# Substitutions in an antibody Fv against a Rieske protein

The target was a Rieske 2Fe-2S domain-containing protein from Pseudomonadota.

Target (residues unprefixed): MPEYRTIAKVADVPTNGSKLVVVDGRELLVCNSRDEIHVVENRCSHQDQPLDGGRVRNGYIFCPVHGMRFKLDNGEAIGQLTRVPLCVFDSRVVDGEVQVRLDPPDS

Starting Fv (heavy chain H: and light chain L:, each numbered sequentially): VH: QVQLQQSGPGLVKPSQTLSLTCGISGDSLTNDWSTWNWLRQSPSRGLEWLGRTFFVTRFSNDYAVSMKSRITINPDTSRNQFSLQLNSVTPEDTAVYYCARSLYYEDDGEKKQFVVWGRGTLVTVSS VL: QSVLTQPPSASGTPGQRVTISCSGSSSNIGATSVNWYQQVPGKPPKLLIYYDDKRPSGVSDRFSGSKSGTSASLAISGLQSEDEADYYCEAGDSSLNGFVFGGGTKLTVL

The predicted pose of the binder on its target:
Amino acid sequence: MPEYRTIAKVADVPTNGSKLVVVDGRELLVCNSRDEIHVVENRCSHQDQPLDGGRVRNGYIFCPVHGMRFKLDNGEAIGQLTRVPLCVFDSRVVDGEVQVRLDPPDS
Amino acid sequence: QVQLQQSGPGLVKPSQTLSLTCGISGDSLTNDWSTWNWLRQSPSRGLEWLGRTFFVTRFSNDYAVSMKSRITINPDTSRNQFSLQLNSVTPEDTAVYYCARSLYYEDDGEKKQFVVWGRGTLVTVSS
Amino acid sequence: QSVLTQPPSASGTPGQRVTISCSGSSSNIGATSVNWYQQVPGKPPKLLIYYDDKRPSGVSDRFSGSKSGTSASLAISGLQSEDEADYYCEAGDSSLNGFVFGGGTKLTVL
Repeated sequence: MPEYRTIAKVADVPTNGSKLVVVDGRELLVCNSRDEIHVVENRCSHQDQPLDGGRVRNGYIFCPVHGMRFKLDNGEAIGQLTRVPLCVFDSRVVDGEVQVRLDPPDS
Repeated sequence: QVQLQQSGPGLVKPSQTLSLTCGISGDSLTNDWSTWNWLRQSPSRGLEWLGRTFFVTRFSNDYAVSMKSRITINPDTSRNQFSLQLNSVTPEDTAVYYCARSLYYEDDGEKKQFVVWGRGTLVTVSS
Repeated sequence: QSVLTQPPSASGTPGQRVTISCSGSSSNIGATSVNWYQQVPGKPPKLLIYYDDKRPSGVSDRFSGSKSGTSASLAISGLQSEDEADYYCEAGDSSLNGFVFGGGTKLTVL
């Protein structure tokens, strides 16, 4: 069972924004929407475009390239170009630190 | 209640540019839950999606692959409208042109494709 | 020449159930959501079904949608004369970054 790892400080994550972090070679976005932290993969499920630079708002992240939107709590794809959900990681905030559980890398 | 008002000429000569405008009432062009689309319908080709514009942090466009070389969609926030330009038209471009709104709304899970349509504008391409 | 395939016509008598099929591919129906539109002559299309099986407010529960693999179906139960119209399926296409339509089905109520 993977343990929680600190990957960012909450103070460094813009309100209604995101912060890109790299953990074990994986690009993650730490998103802050309405003072709730969500950790997602920096990869739009439509054609694998980066989500970094997309809008974070009202519990969604908006892909800046093709207008896909994803729910931050479960990854549900909103928009008509894919049904493949965004990868959302198990995360928590402890003492102002964002912690995440990561599955082992594929291999 | 969102309404779309289309305007533009109904007759265009071959090789010229088709230009249409869609005005929006009841919503904003910068509403991040909406996308603003152009479509057309003809007996030979049926319904075709041509492209869209939408706002996230800036305006972005998606165009149908078959149209990319000839199409431009321009948002105009000051007038709350968006336009279609289709260059180098031929008689094959004769169709009823529609603007349409797609709406994705968080609170009730709305994922509605082409939910509001303009009335349509017949454009004839003829010499 | 439409990307999605529909029968060109369908018919039924009042009270019957009619289905209209829509066939696509792994890049559209197989990867995205199917929407259906009703079009009465002289008017723009009207959204009838979205996200495979959802009805907008004001659309009768006599209309239902379903999807399996790369195919979709619209069902109309309790057929009424006012259901006589053209019906179009549509889906996003993830490889084309756009939206594709069926050729339409003319429904005749006998």

All structures, and all judgments of whether a substitution strengthened, weakened or preserved binding, came from computation rather than measurement.

## L:alanine 31 to histidine, L:proline 56 to glutamine

In the starting design, the first parent, L:Ala31 shared a backbone-to-backbone hydrogen bond with target Arg83, while L:Pro56 had no persistent contact. Replacing both lowered predicted affinity. The model could not place this design reliably, so the cause remained unclear.

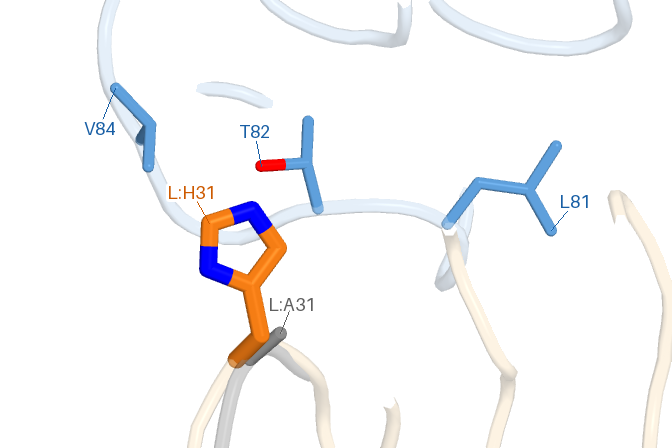
L:alanine 31 to histidine near target Leu81, Thr82 and Val84, with the old side chain gray, the new orange and the target blue. Only one of the repeated predictions is pictured each time, with dashes for its possible hydrogen bonds; some don't hold up in repeat predictions, and the text doesn't count them.

## H:glutamine 113 to methionine

H:Gln113, in CDR-H3, rested against target Gln80. The methionine design was superior by the score and became the parent. H:Met113 itself made no consistent contact in this model. Elsewhere, H:Glu106 gained contacts with Tyr60 and Lys71, and Arg83 exchanged a salt bridge with L:Asp52 for a hydrogen bond to the L:Gly30 backbone, suggesting an indirect benefit.

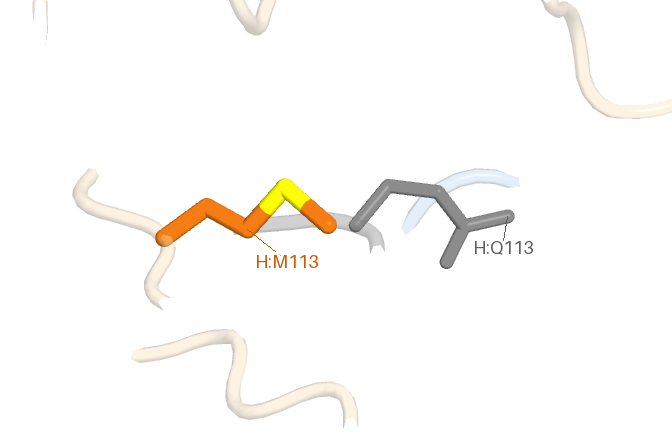
H:glutamine 113 to methionine, with the old binder superimposed on the new pose.

## H:tryptophan 33 to phenylalanine, H:phenylalanine 54 to lysine, L:tyrosine 51 to histidine, L:phenylalanine 99 to leucine

Four aromatics changed together. H:Trp33 had touched target Tyr60, Phe62, Arg69 and Ile78; H:Phe54, His66 and Gly67; and L:Phe99, Gln80 and Leu81. L:Tyr51 had hydrogen-bonded to the Gly79 backbone. Predicted affinity decreased sharply, and no dependable complex emerged. Lost ring surface plausibly weakened packing, though no single substitution could be blamed.

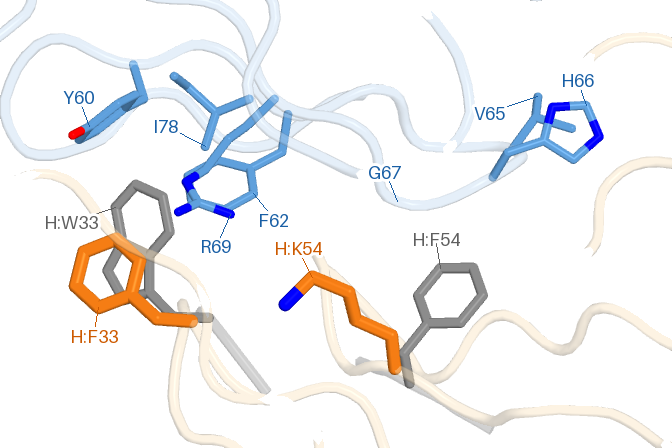
H:tryptophan 33 to phenylalanine and H:phenylalanine 54 to lysine, near target Tyr60, Phe62, His66 and Arg69.

## H:aspartate 32 to asparagine, H:tyrosine 104 to aspartate, H:lysine 111 to glutamine, L:glycine 30 to glutamine

H:Asp32 formed salt bridges with target Arg55 and Arg57, as H:Lys111 did with Glu76. H:Tyr104 lay against Gly79 and Gln80, and the L:Gly30 backbone bonded to Arg83. The calculation strongly disfavored their replacement and left the binding geometry unresolved. Neutralizing two charge-paired residues may have contributed.

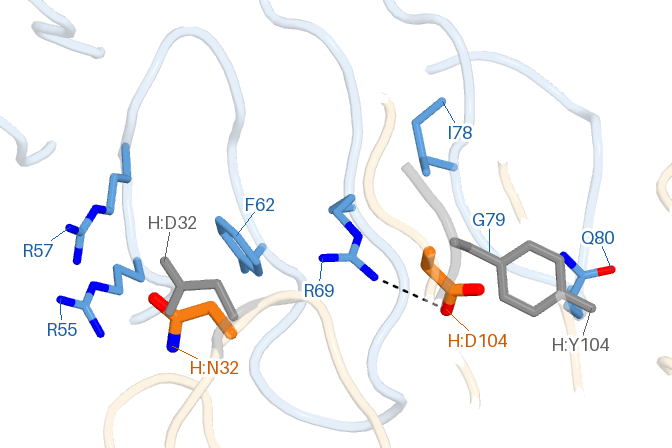
H:aspartate 32 to asparagine and H:tyrosine 104 to aspartate, near target Arg55, Arg57, Gly79 and Gln80.

## H:threonine 35 to glutamate, H:threonine 57 to valine, H:phenylalanine 114 to tyrosine, L:glycine 98 to serine

H:Thr35 only grazed target Arg69, H:Thr57 brushed Gly53 and Arg55, and L:Gly98 skimmed Leu81. H:Phe114 had no lasting contact. Predicted affinity increased, and all four substitutions were carried forward.

H:Glu35 formed a salt bridge with Arg69, while the other three gained no contacts. Nearby CDR-L3 residues added hydrogen bonds to Gln47, His66 and Leu81. Glutamate's length and negative charge suited the arginine, but its contribution was not isolated.

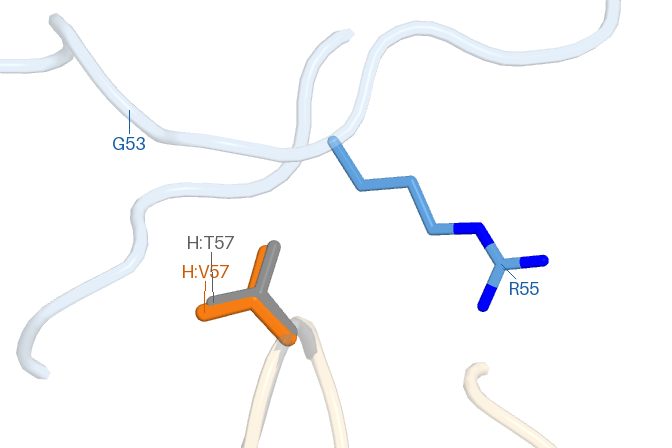
H:threonine 57 to valine, beside target Gly53 and Arg55.

## H:phenylalanine 55 to tyrosine, H:tyrosine 104 to glutamate, L:serine 33 to alanine, L:serine 98 to glycine

H:Tyr104 leaned on target Ile78 and Gly79, and the L:Ser33 backbone bonded to Gln80. H:Phe55 and L:Ser98 scarcely reached Arg55 and Leu81, respectively. This design was inferior by the score. H:Glu104 added hydrogen bonds to Gly79 and Gln80, but the light chain lost bonds to Gln80 and Arg83, possibly outweighing the gain.

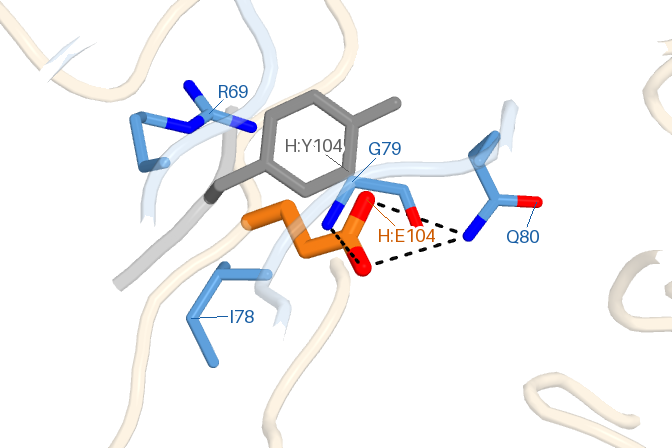
H:tyrosine 104 to glutamate, near target Ile78, Gly79 and Gln80.

## H:phenylalanine 54 to valine

The H:Phe54 ring covered target His66 and Gly67. With valine, the Fv was less likely to bind, by the model. H:Val54 merely brushed Arg69 and was probably too short to reach across that loop.

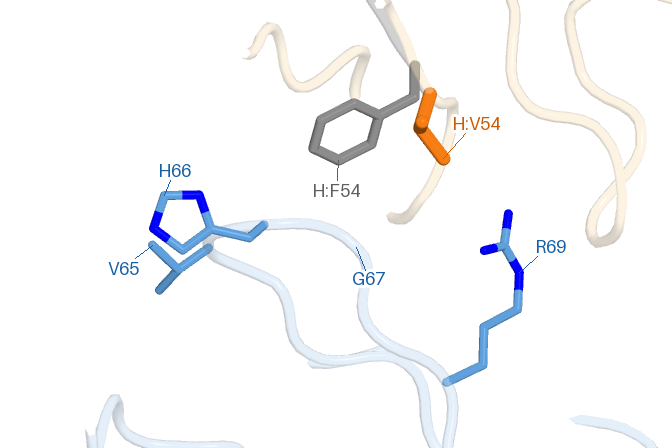
H:phenylalanine 54 to valine, near target His66, Gly67 and Arg69.

## H:glutamate 35 to threonine, H:lysine 111 to proline, H:tyrosine 114 to phenylalanine, L:serine 98 to glycine

Three reversions accompanied a new proline. H:Glu35 had paired with target Arg69, and H:Lys111 had touched Ile78 and bonded to the Ala77 backbone; the others made little or no contact. Predicted affinity was much lower, with no trustworthy placement. Losing the salt bridge, or constraining CDR-H3 with proline, could have been responsible.

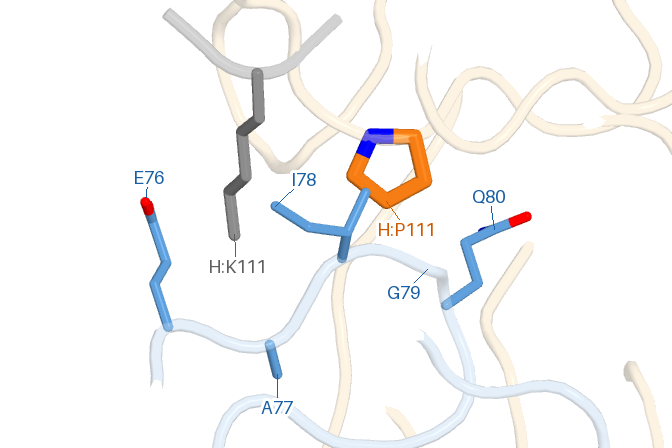
H:lysine 111 to proline, overlaid on the parent's pose near target Glu76, Ala77 and Ile78.

## H:methionine 113 to glutamate, L:serine 33 to aspartate

In this parent, H:Met113 lay against target Gln80, which also bonded to the L:Ser33 backbone. The calculation disfavored the two acids. H:Glu113 hydrogen-bonded to Gln80 and L:Asp33 formed a salt bridge with Arg83, but light-chain bonds to Gly79, Gln80 and Leu81 disappeared. The new pairings may not have repaid those losses and the cost of stripping water from charged groups.

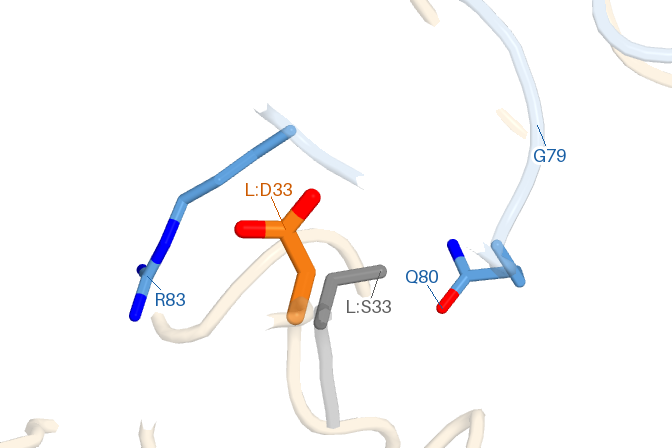
L:serine 33 to aspartate, near target Gly79, Gln80 and Arg83.

## H:valine 56 to isoleucine, H:leucine 103 to serine

H:Val56 sat against target Phe62, whereas H:Leu103 had no stable contact. Predicted affinity was higher, making this design the parent. H:Ile56 kept the same partner, so the contacts offered no clear explanation. Its extra carbon might have fitted the ring more closely, or serine might have suited CDR-H3 better.

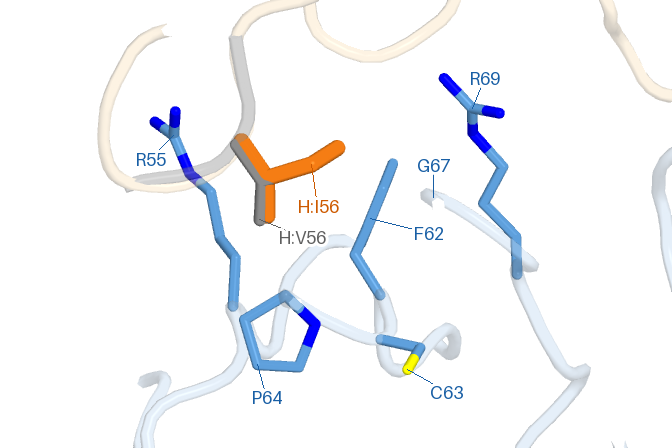
H:valine 56 to isoleucine, near target Arg55, Phe62 and Pro64.

## L:threonine 32 to isoleucine

L:Thr32 nestled against target Gln80 and Leu81, its backbone bonded to Arg83. Isoleucine proved far inferior by the score. The packing survived, but L:Gly30, L:Ala31 and L:Ile32 all lacked their former backbone bonds to Arg83, which instead paired with L:Asp52. The bulkier, nonpolar side chain probably disturbed the fit of CDR-L1.

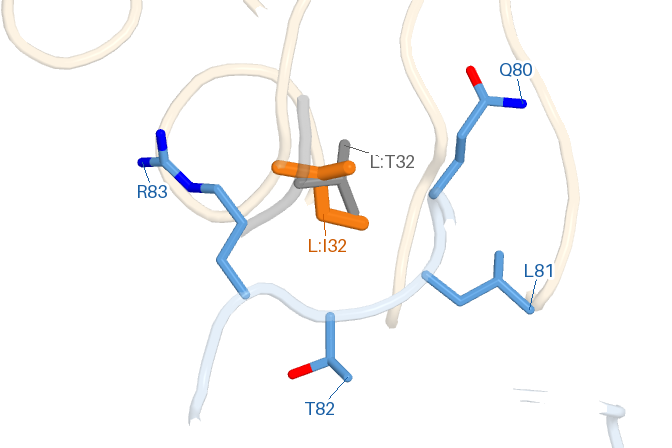
L:threonine 32 to isoleucine, beside target Gln80, Leu81 and Arg83.

## H:arginine 52 to serine

H:Arg52 hydrogen-bonded to the backbone of target His66. Serine brought a large decrease in predicted affinity. It made no sustained contact, and CDR-L3 lost bonds to Gln47 and Leu81, although others appeared at Arg55 and Gln80. Arginine's reach seemed to matter.

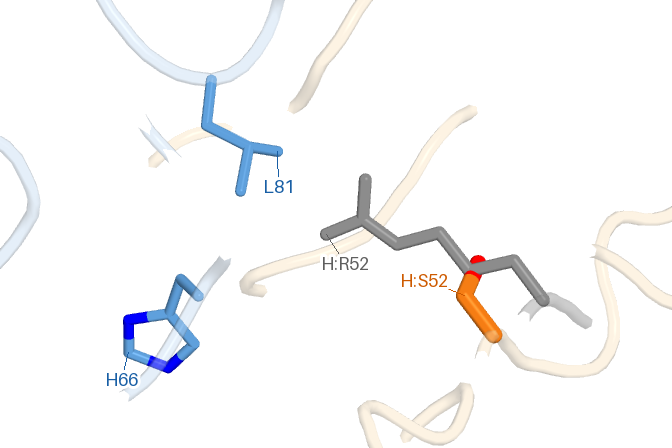
H:arginine 52 to serine, with target His66 and Leu81.

## H:tryptophan 33 to methionine, L:glycine 92 to valine, L:serine 94 to tyrosine, L:asparagine 97 to leucine

H:Trp33 contacted target Tyr60, Phe62 and Arg69, and L:Gly92 grazed Gln80 and Leu81. L:Ser94 and L:Asn97 both hydrogen-bonded to His46 and Gln47. By the model, this design was much less likely to bind, and its position was uncertain. Crowding CDR-L3, removing its small polar groups or losing the tryptophan ring could each have contributed.

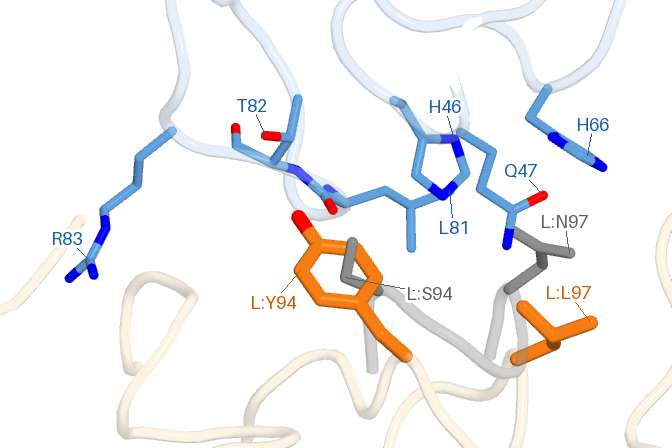
L:serine 94 to tyrosine and L:asparagine 97 to leucine, overlaid on the parent's pose near target His46, Gln47 and His66.

## H:arginine 52 to threonine

This substitution again replaced the arginine bonded to the target His66 backbone. The calculation strongly disfavored it. H:Thr52 did not engage the target, and L:Ser94 lost its bond to Leu81. As with serine, a short hydroxyl-bearing side chain apparently could not span the gap.

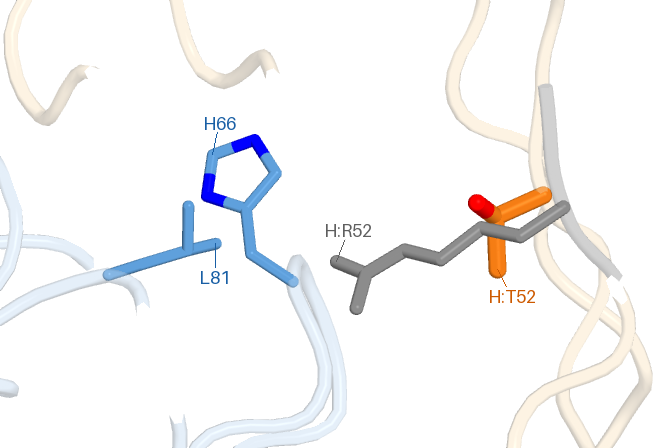
H:arginine 52 to threonine, with target His66 and Leu81.

## L:threonine 32 to aspartate

Aspartate replaced the threonine contacting target Gln80, Leu81 and Arg83. Predicted affinity decreased steeply, despite the nearby positive charge, and no reliable structure resulted. Together with the isoleucine result, this suggested a site suited to threonine's compact, polar but uncharged side chain.

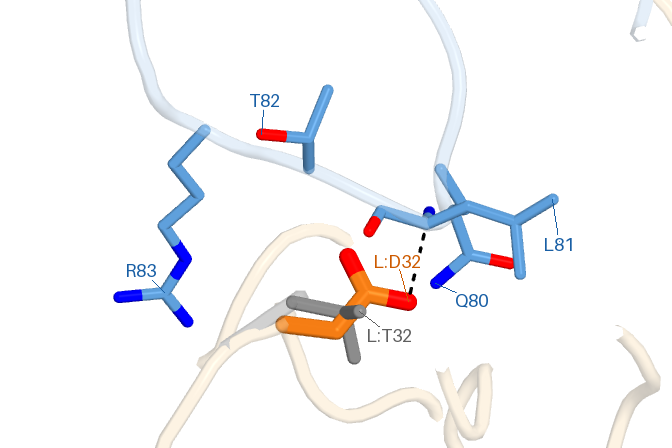
L:threonine 32 to aspartate, beside target Gln80, Leu81 and Arg83.

## The resulting design and the target's preferences

The best design, far superior to the start by the score, combined H:glutamine 113 to methionine, H:threonine 35 to glutamate, H:threonine 57 to valine, H:phenylalanine 114 to tyrosine, L:glycine 98 to serine, H:valine 56 to isoleucine and H:leucine 103 to serine. Its interface was predicted with moderate confidence.

Final Fv: VH: QVQLQQSGPGLVKPSQTLSLTCGISGDSLTNDWSEWNWLRQSPSRGLEWLGRTFFIVRFSNDYAVSMKSRITINPDTSRNQFSLQLNSVTPEDTAVYYCARSSYYEDDGEKKMYVVWGRGTLVTVSS VL: QSVLTQPPSASGTPGQRVTISCSGSSSNIGATSVNWYQQVPGKPPKLLIYYDDKRPSGVSDRFSGSKSGTSASLAISGLQSEDEADYYCEAGDSSLNSFVFGGGTKLTVL

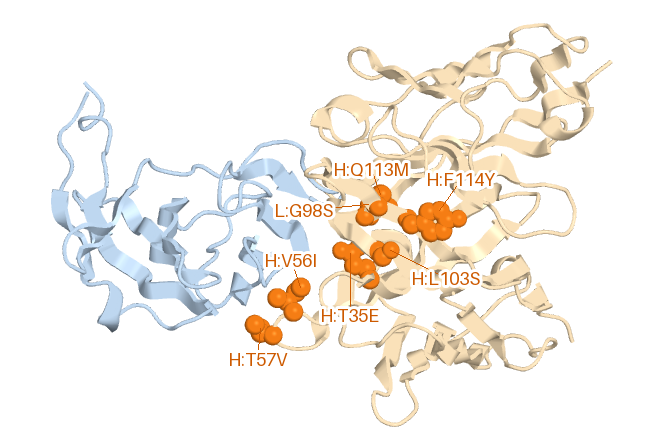
The final complex, with the target pale blue, the binder pale orange and substituted side chains as orange spheres.

The predictions favored acids facing the target's strand arginines: H:Asp32 for Arg55 and Arg57, and H:Glu35 for Arg69. They also favored aromatic or hydrophobic packing, with H:Trp33 and H:Ile56 around Phe62, and H:Tyr104, H:Met113 and L:Phe99 along Ile78 to Leu81. Small polar L:Ser94 and L:Asn97 met His46 and Gln47. Except for H:Met113, these preferences rested on grouped substitutions.

Single substitutions gave clearer support for long H:Arg52 and aromatic H:Phe54 at His66, and for compact L:Thr32 where the CDR-L1 backbone held Arg83. The calculations argued against shortening those two heavy-chain residues, adding bulk or negative charge at L:Thr32, and gaining new polar contacts at the expense of the light chain's hydrogen bonds along target Gly79 to Arg83.